Target, a flavodoxin from Streptomyces: MHVLVGYATAHGSTRGVAERLAATLDRAGLKTDIRPLEAVDDADAYGAFVLGSAVHNQSWLDPAKGFVRDDLELLGSRPVWLFSVGMPGALRGPWRRMGPLEAPAILRSLPAGLSYRSHELFSGVILREHLPFGGRVGFRLMGGRYGDYRDWSAIAGWASRIATELVRT

Starting binder, a nanobody: EVQLVESGGGLVQAGGSLRLFCAASGFTSDLDVYAWLRQAPGKRREWVALIFDAEIIHYAKSVKDRFTISRDNAKNTVSLQMNSLKPEDTAIYFCAKLRFSEEGLDVSWGQGTQVTVSS

The site combined target loops around H11, H56, N57 and M87 with helical stretches carrying W95, M98, L101, F139, L141 and M142. Residues are numbered sequentially along each chain, not by an antibody scheme. All structures and binding outcomes here were predicted by a model, and none was measured in an assay. Each round mutated the parent sequence, meaning the best design up to that point.

Round 1 changed V to S at position 33, in the binder's CDR1. The model could not place the starting nanobody reliably, so V33 had no assignable partners. Computed binding went down, and the placement stayed uncertain. Serine removed nonpolar surface, which may have mattered.

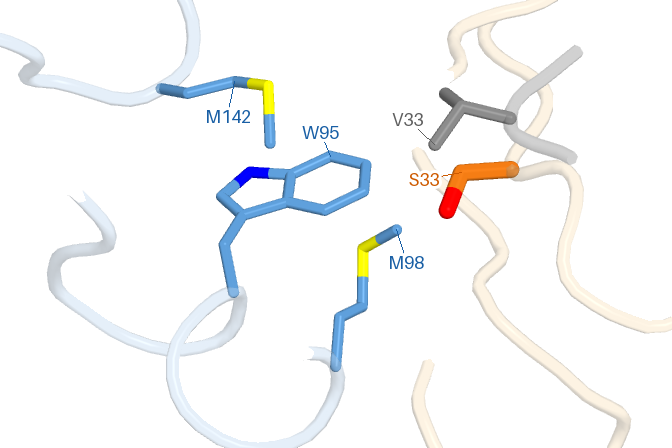
V to S at binder position 33, with the old side chain in gray, the new one in orange, and target W95, M98 and M142 in blue. Each close-up shows one of several predicted models, with close polar atoms joined by dashes; the text goes by what most predictions agree on, which may be fewer bonds.

Round 2 changed D to Y at position 53, a CDR2 residue whose contacts were likewise unknown. The variant scored below the parent sequence. No dependable complex emerged to explain why an aromatic ring did worse than a small acid.

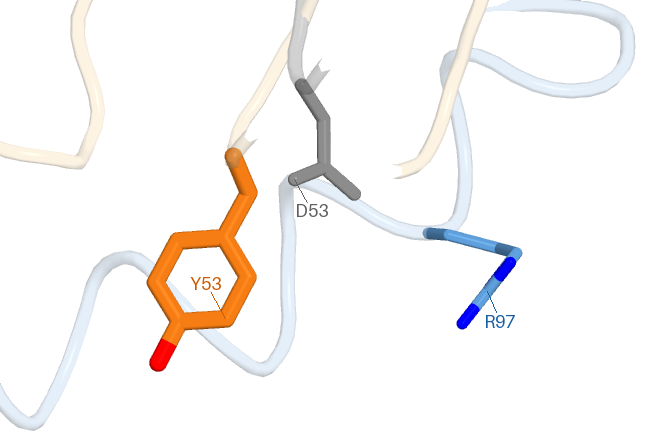
D to Y at binder position 53, with target R97.

Round 3 tried L to N at position 98, in CDR3, again with no known partners. Predicted binding was weaker, and the binder remained unplaced. A polar amide may have been a poor substitute for leucine's hydrocarbon.

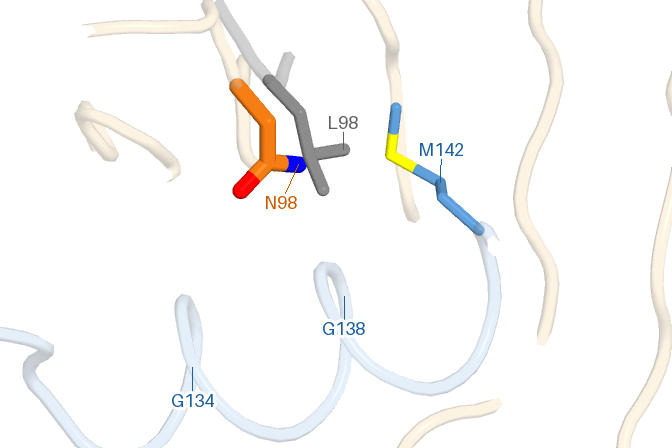
L to N at binder position 98, with target G134, G138 and M142.

Round 4 reversed a CDR3 charge, E to R at position 102, whose surroundings were still undefined. By the model, this design was less likely to bind. Either charge or length could have been responsible, but there was no trustworthy structure to consult.

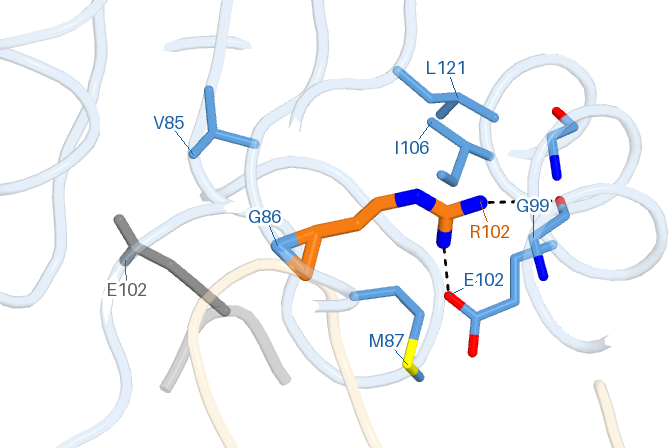
E to R at binder position 102, with target residues including V85, G86 and M87.

Round 5 paired F to M at position 27, in CDR1, with V to I at position 107, in CDR3. Neither had established contacts. Computed binding was essentially unchanged, and the parent sequence was retained. These nonpolar exchanges left the docking unresolved.

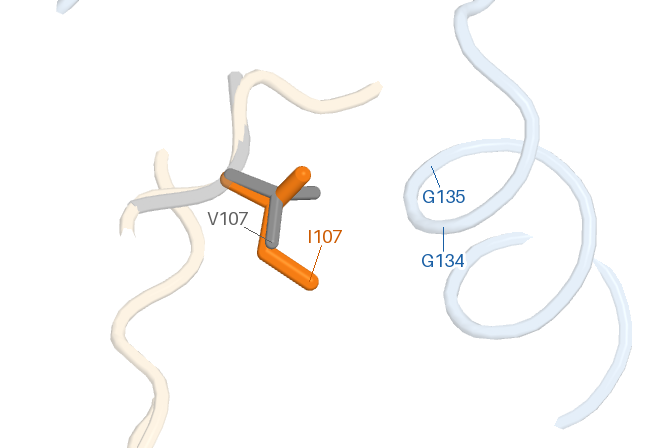
V to I at binder position 107, with target G134 and G135.

Round 6 combined D to E at position 53 with R to K at position 99, in CDR3, both without known partners. The variant scored about level with the parent sequence and was not kept. Both mutations preserved charge, and the binder's position remained in doubt.

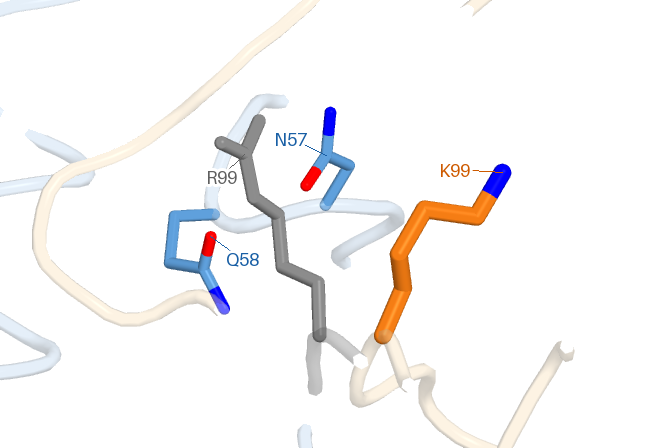
R to K at binder position 99, with target N57 and Q58.

Round 7 changed G to L at position 104, another CDR3 residue with no assignable contacts. Computed binding went up sharply, and this became the parent sequence. The model now placed the binder confidently, with L104 against target H11. Leucine supplied a surface to lay against the histidine ring, and replacing flexible glycine may also have steadied the loop.

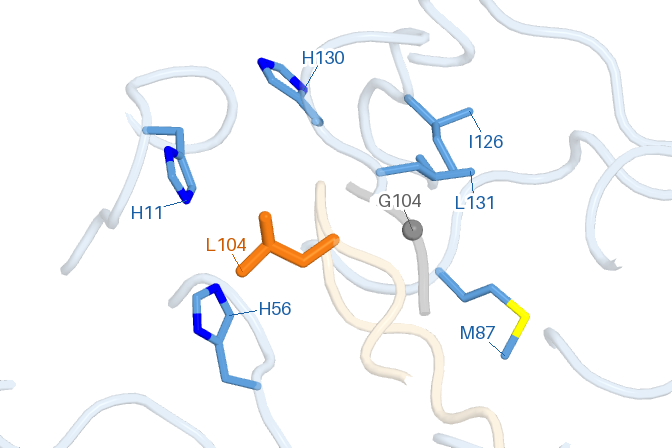
G to L at binder position 104, with target residues including H11, I126 and H130.

Round 8 made two mutations, D to S at position 30 and E to G at position 103. D30, in CDR1, had no consistent target contact, while E103, in CDR3, lay against target H11, S13, V125 and H130 and hydrogen-bonded to S13. Predicted binding was stronger, and both mutations were carried forward.

S30 still had no regular partner, and G103 only grazed target V125, I126 and H130. Binder E102 gained contact with target G86 and lost its hydrogen bonds to T14, while binder F100 lost target I126. Removing a bulky acid may have let CDR3 settle differently, although the gain could not be assigned to either mutation alone.

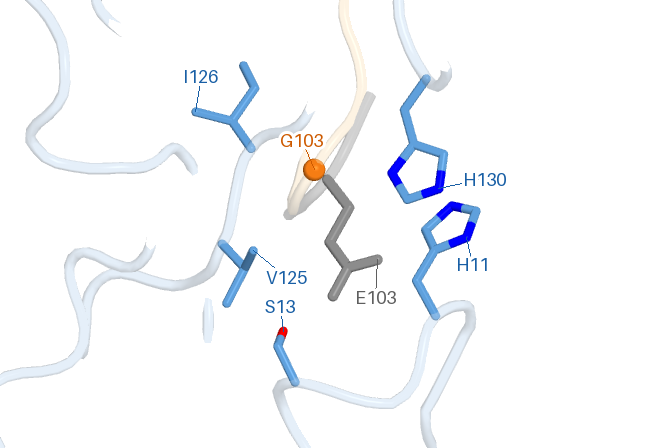
E to G at binder position 103, with target H11, S13, V125, I126 and H130.

Round 9 changed I to M at position 56, where CDR2 rested on target P94 and W95. The variant scored below the parent sequence. M56 kept those partners and reached target R97, binder D53 formed a salt bridge with R97, and binder L105 met target F139. However, binder L50 lost target W95, a loss that may have outweighed the additions.

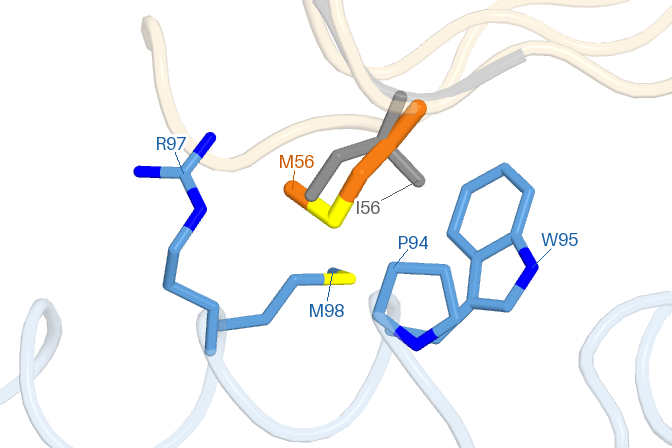
I to M at binder position 56, with target P94, W95, R97 and M98.

Round 10 changed H to E at position 58, a CDR2 residue touching target L141. Computed binding went down steeply, and the model no longer settled on a complex. A carboxylate was probably a poor neighbor for leucine, which cannot compensate a charge for lost water.

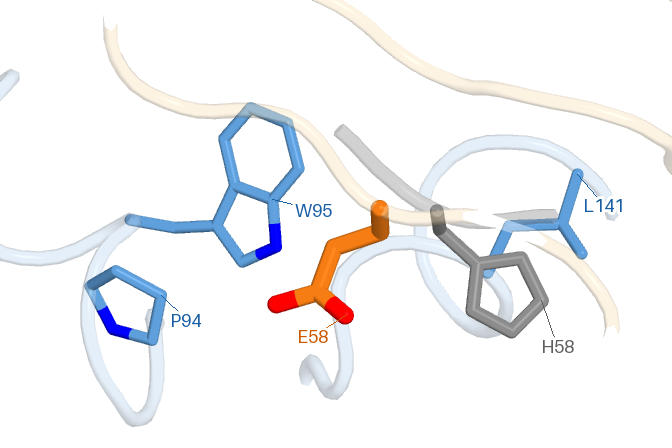
H to E at binder position 58, with target P94, W95 and L141.

Round 11 tried F to V at position 100, whose CDR3 ring sat among target M87, L91, M98, F139 and M142. Predicted binding was far weaker, with no reliable placement. Valine is also nonpolar, but was probably too small to fill this pocket.

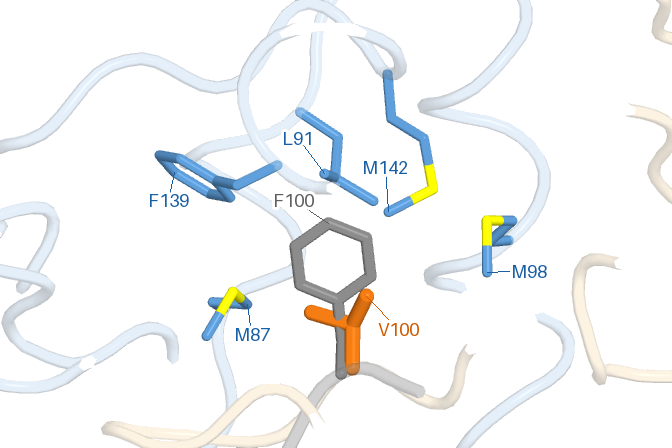
F to V at binder position 100, with target M87, L91, M98, F139 and M142.

Round 12 combined L to I at position 50 with S to L at position 101. L50, in CDR2, contacted target W95, L141 and M142, while S101, in CDR3, touched target H56 and hydrogen-bonded to the N57 backbone. The design was much less likely to bind, by the model, and its orientation became uncertain. Losing serine's hydroxyl, crowding its site or altering the branching at position 50 could each have contributed.

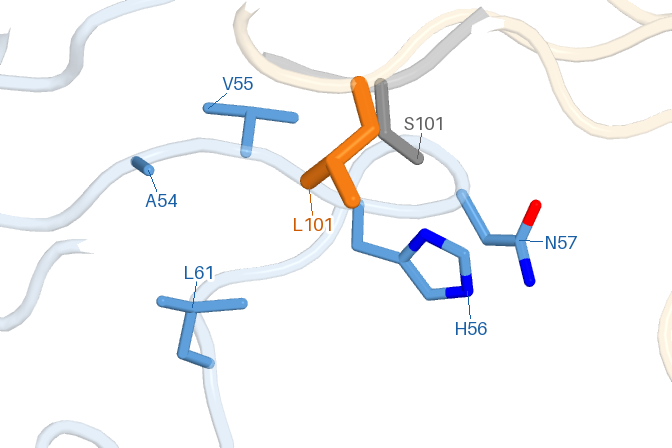
S to L at binder position 101, with target residues including V55, H56 and N57.

Round 13 paired L to R at position 50 with L to M at position 105. L50 had the same nonpolar partners as before, and L105, in CDR3, lay on target L131 and G135. The variant scored far below the parent sequence and could not be docked with confidence. A charge in the hydrophobic patch was a plausible cause, but the methionine's effect was not separated from it.

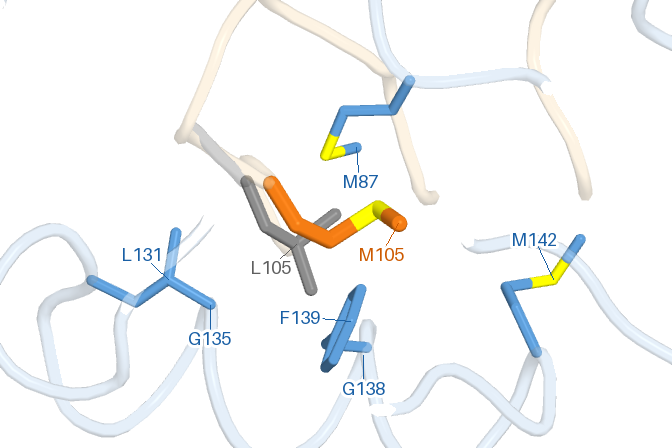
L to M at binder position 105, with target residues including L131, G135 and F139.

Round 14 returned to the contact with target P94 and W95, changing I to L at position 56. Computed binding went down. L56 kept both partners, and binder D53 and L105 again gained target R97 and F139, respectively, but binder L50 and F52 both lost W95. Together with round 9, this suggested that isoleucine's branching near the backbone helped its neighbors fit around the tryptophan.

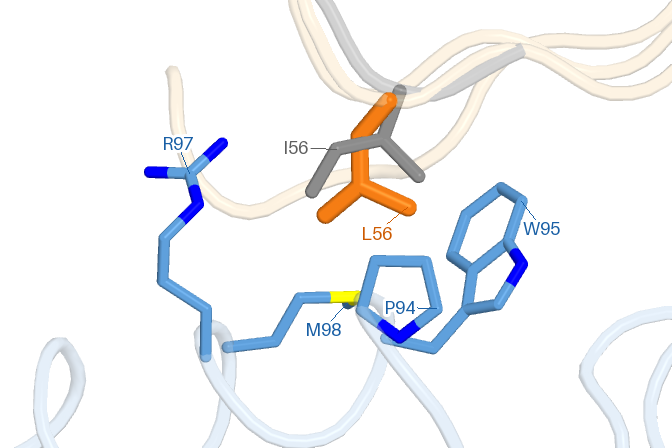
I to L at binder position 56, with target P94, W95, R97 and M98.

Round 15 changed L to V at position 31, where CDR1 met target Q58, L101 and E102. Predicted binding was much weaker, and the complex became ill-defined. The shorter valine probably could not span the gap between the target's loop and helix.

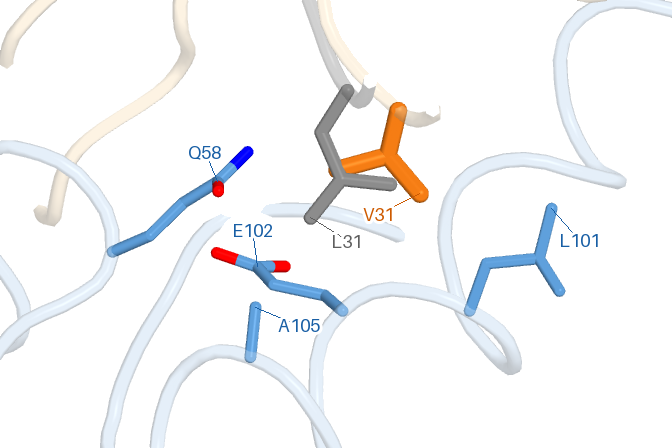
L to V at binder position 31, with target Q58, L101, E102 and A105.

Round 16 combined F to I at position 27 with I to N at position 51. F27 leaned on target N57, while I51, in CDR2, only brushed target W95. Computed binding went down a long way, leaving no credible placement. The ring may have been needed, or asparagine may have disturbed the nanobody's own packing.

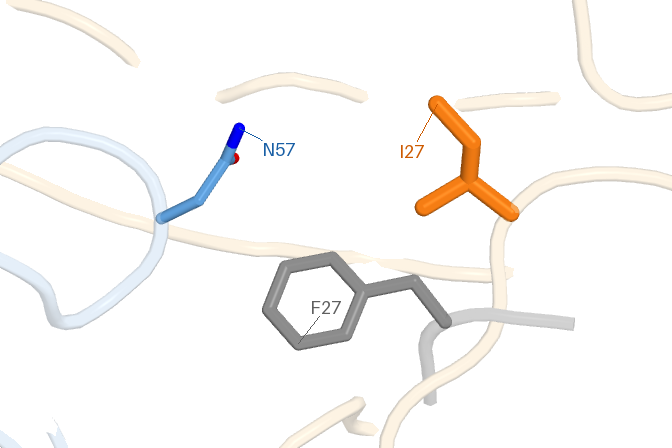
F to I at binder position 27, with target N57.

Round 17 tried F to M at position 52, a CDR2 ring set against target W95, M98 and L101. By the model, the variant was far less likely to bind, and its contacts could not be resolved. Flexible methionine probably failed to replace the broad, rigid aromatic face.

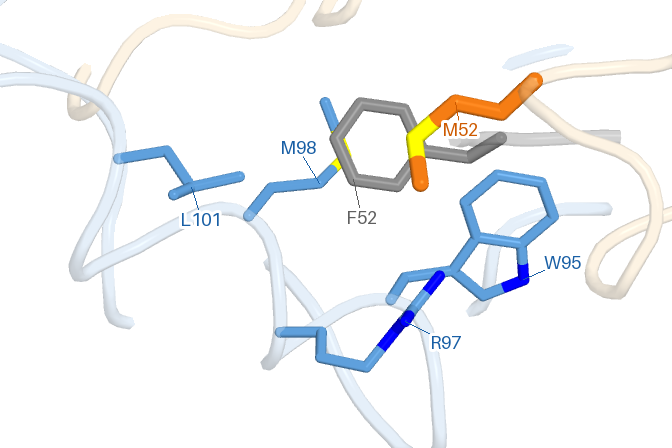
F to M at binder position 52, with target W95, R97, M98 and L101.

Round 18 changed D to T at position 53, which had no persistent target contact in the parent sequence. The variant scored above the parent sequence and was kept. T53 had no persistent partner either, so contacts did not explain the gain. Given the earlier tyrosine and glutamate variants, a small neutral residue may have suited CDR2, though those were tested on a different parent sequence.

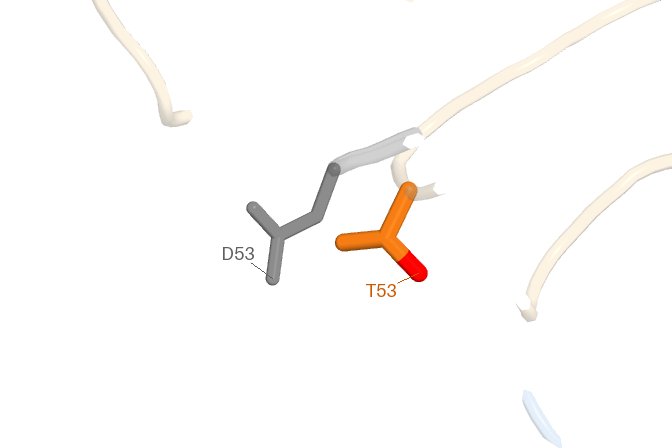
D to T at binder position 53, with no target residue near enough to draw.

The round 18 design was the best overall, with far stronger predicted binding than the start and a confidently modelled interface. It carried D to S at position 30, D to T at position 53, E to G at position 103 and G to L at position 104.

Its sequence: EVQLVESGGGLVQAGGSLRLFCAASGFTSSLDVYAWLRQAPGKRREWVALIFTAEIIHYAKSVKDRFTISRDNAKNTVSLQMNSLKPEDTAIYFCAKLRFSEGLLDVSWGQGTQVTVSS

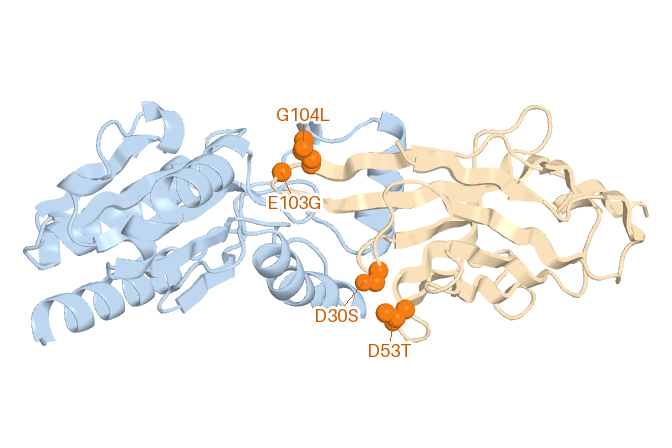
The whole final complex, with the target in pale blue, the binder in pale orange and side chains that differ from the start as orange spheres.

Against this target, the predictions favored closely fitted nonpolar side chains on the helical patch. Aromatic rings were preferred at binder position 100, in the pocket around target M87 and F139, and at position 52, beside target W95. Binder V33, L50 and I56 also surrounded W95, L31 reached target L101, and H58 and framework W47 covered target L141. Binder L105 and framework W109 lay on target G135 and G134, respectively.

Along the target's loops and strands, the predictions favored leucine at binder position 104 against target H11, accompanied by polar contacts. Binder E102 hydrogen-bonded to target H11 and S13 and made backbone hydrogen bonds with V55 and H56. Binder R99 and S101 hydrogen-bonded to target N57, which binder F27 also touched, and binder S29 bonded to target Q58. Small neutral residues suited positions 30, 53 and 103, although only position 53 was tested alone.

The predictions disfavored shrinking binder L31 or F100, replacing the F52 ring, reshaping I56, making V33 or L98 polar, reversing the charge at position 102, and placing a charge beside target L141. They also suggested that an added salt bridge was not worth looser packing around target W95.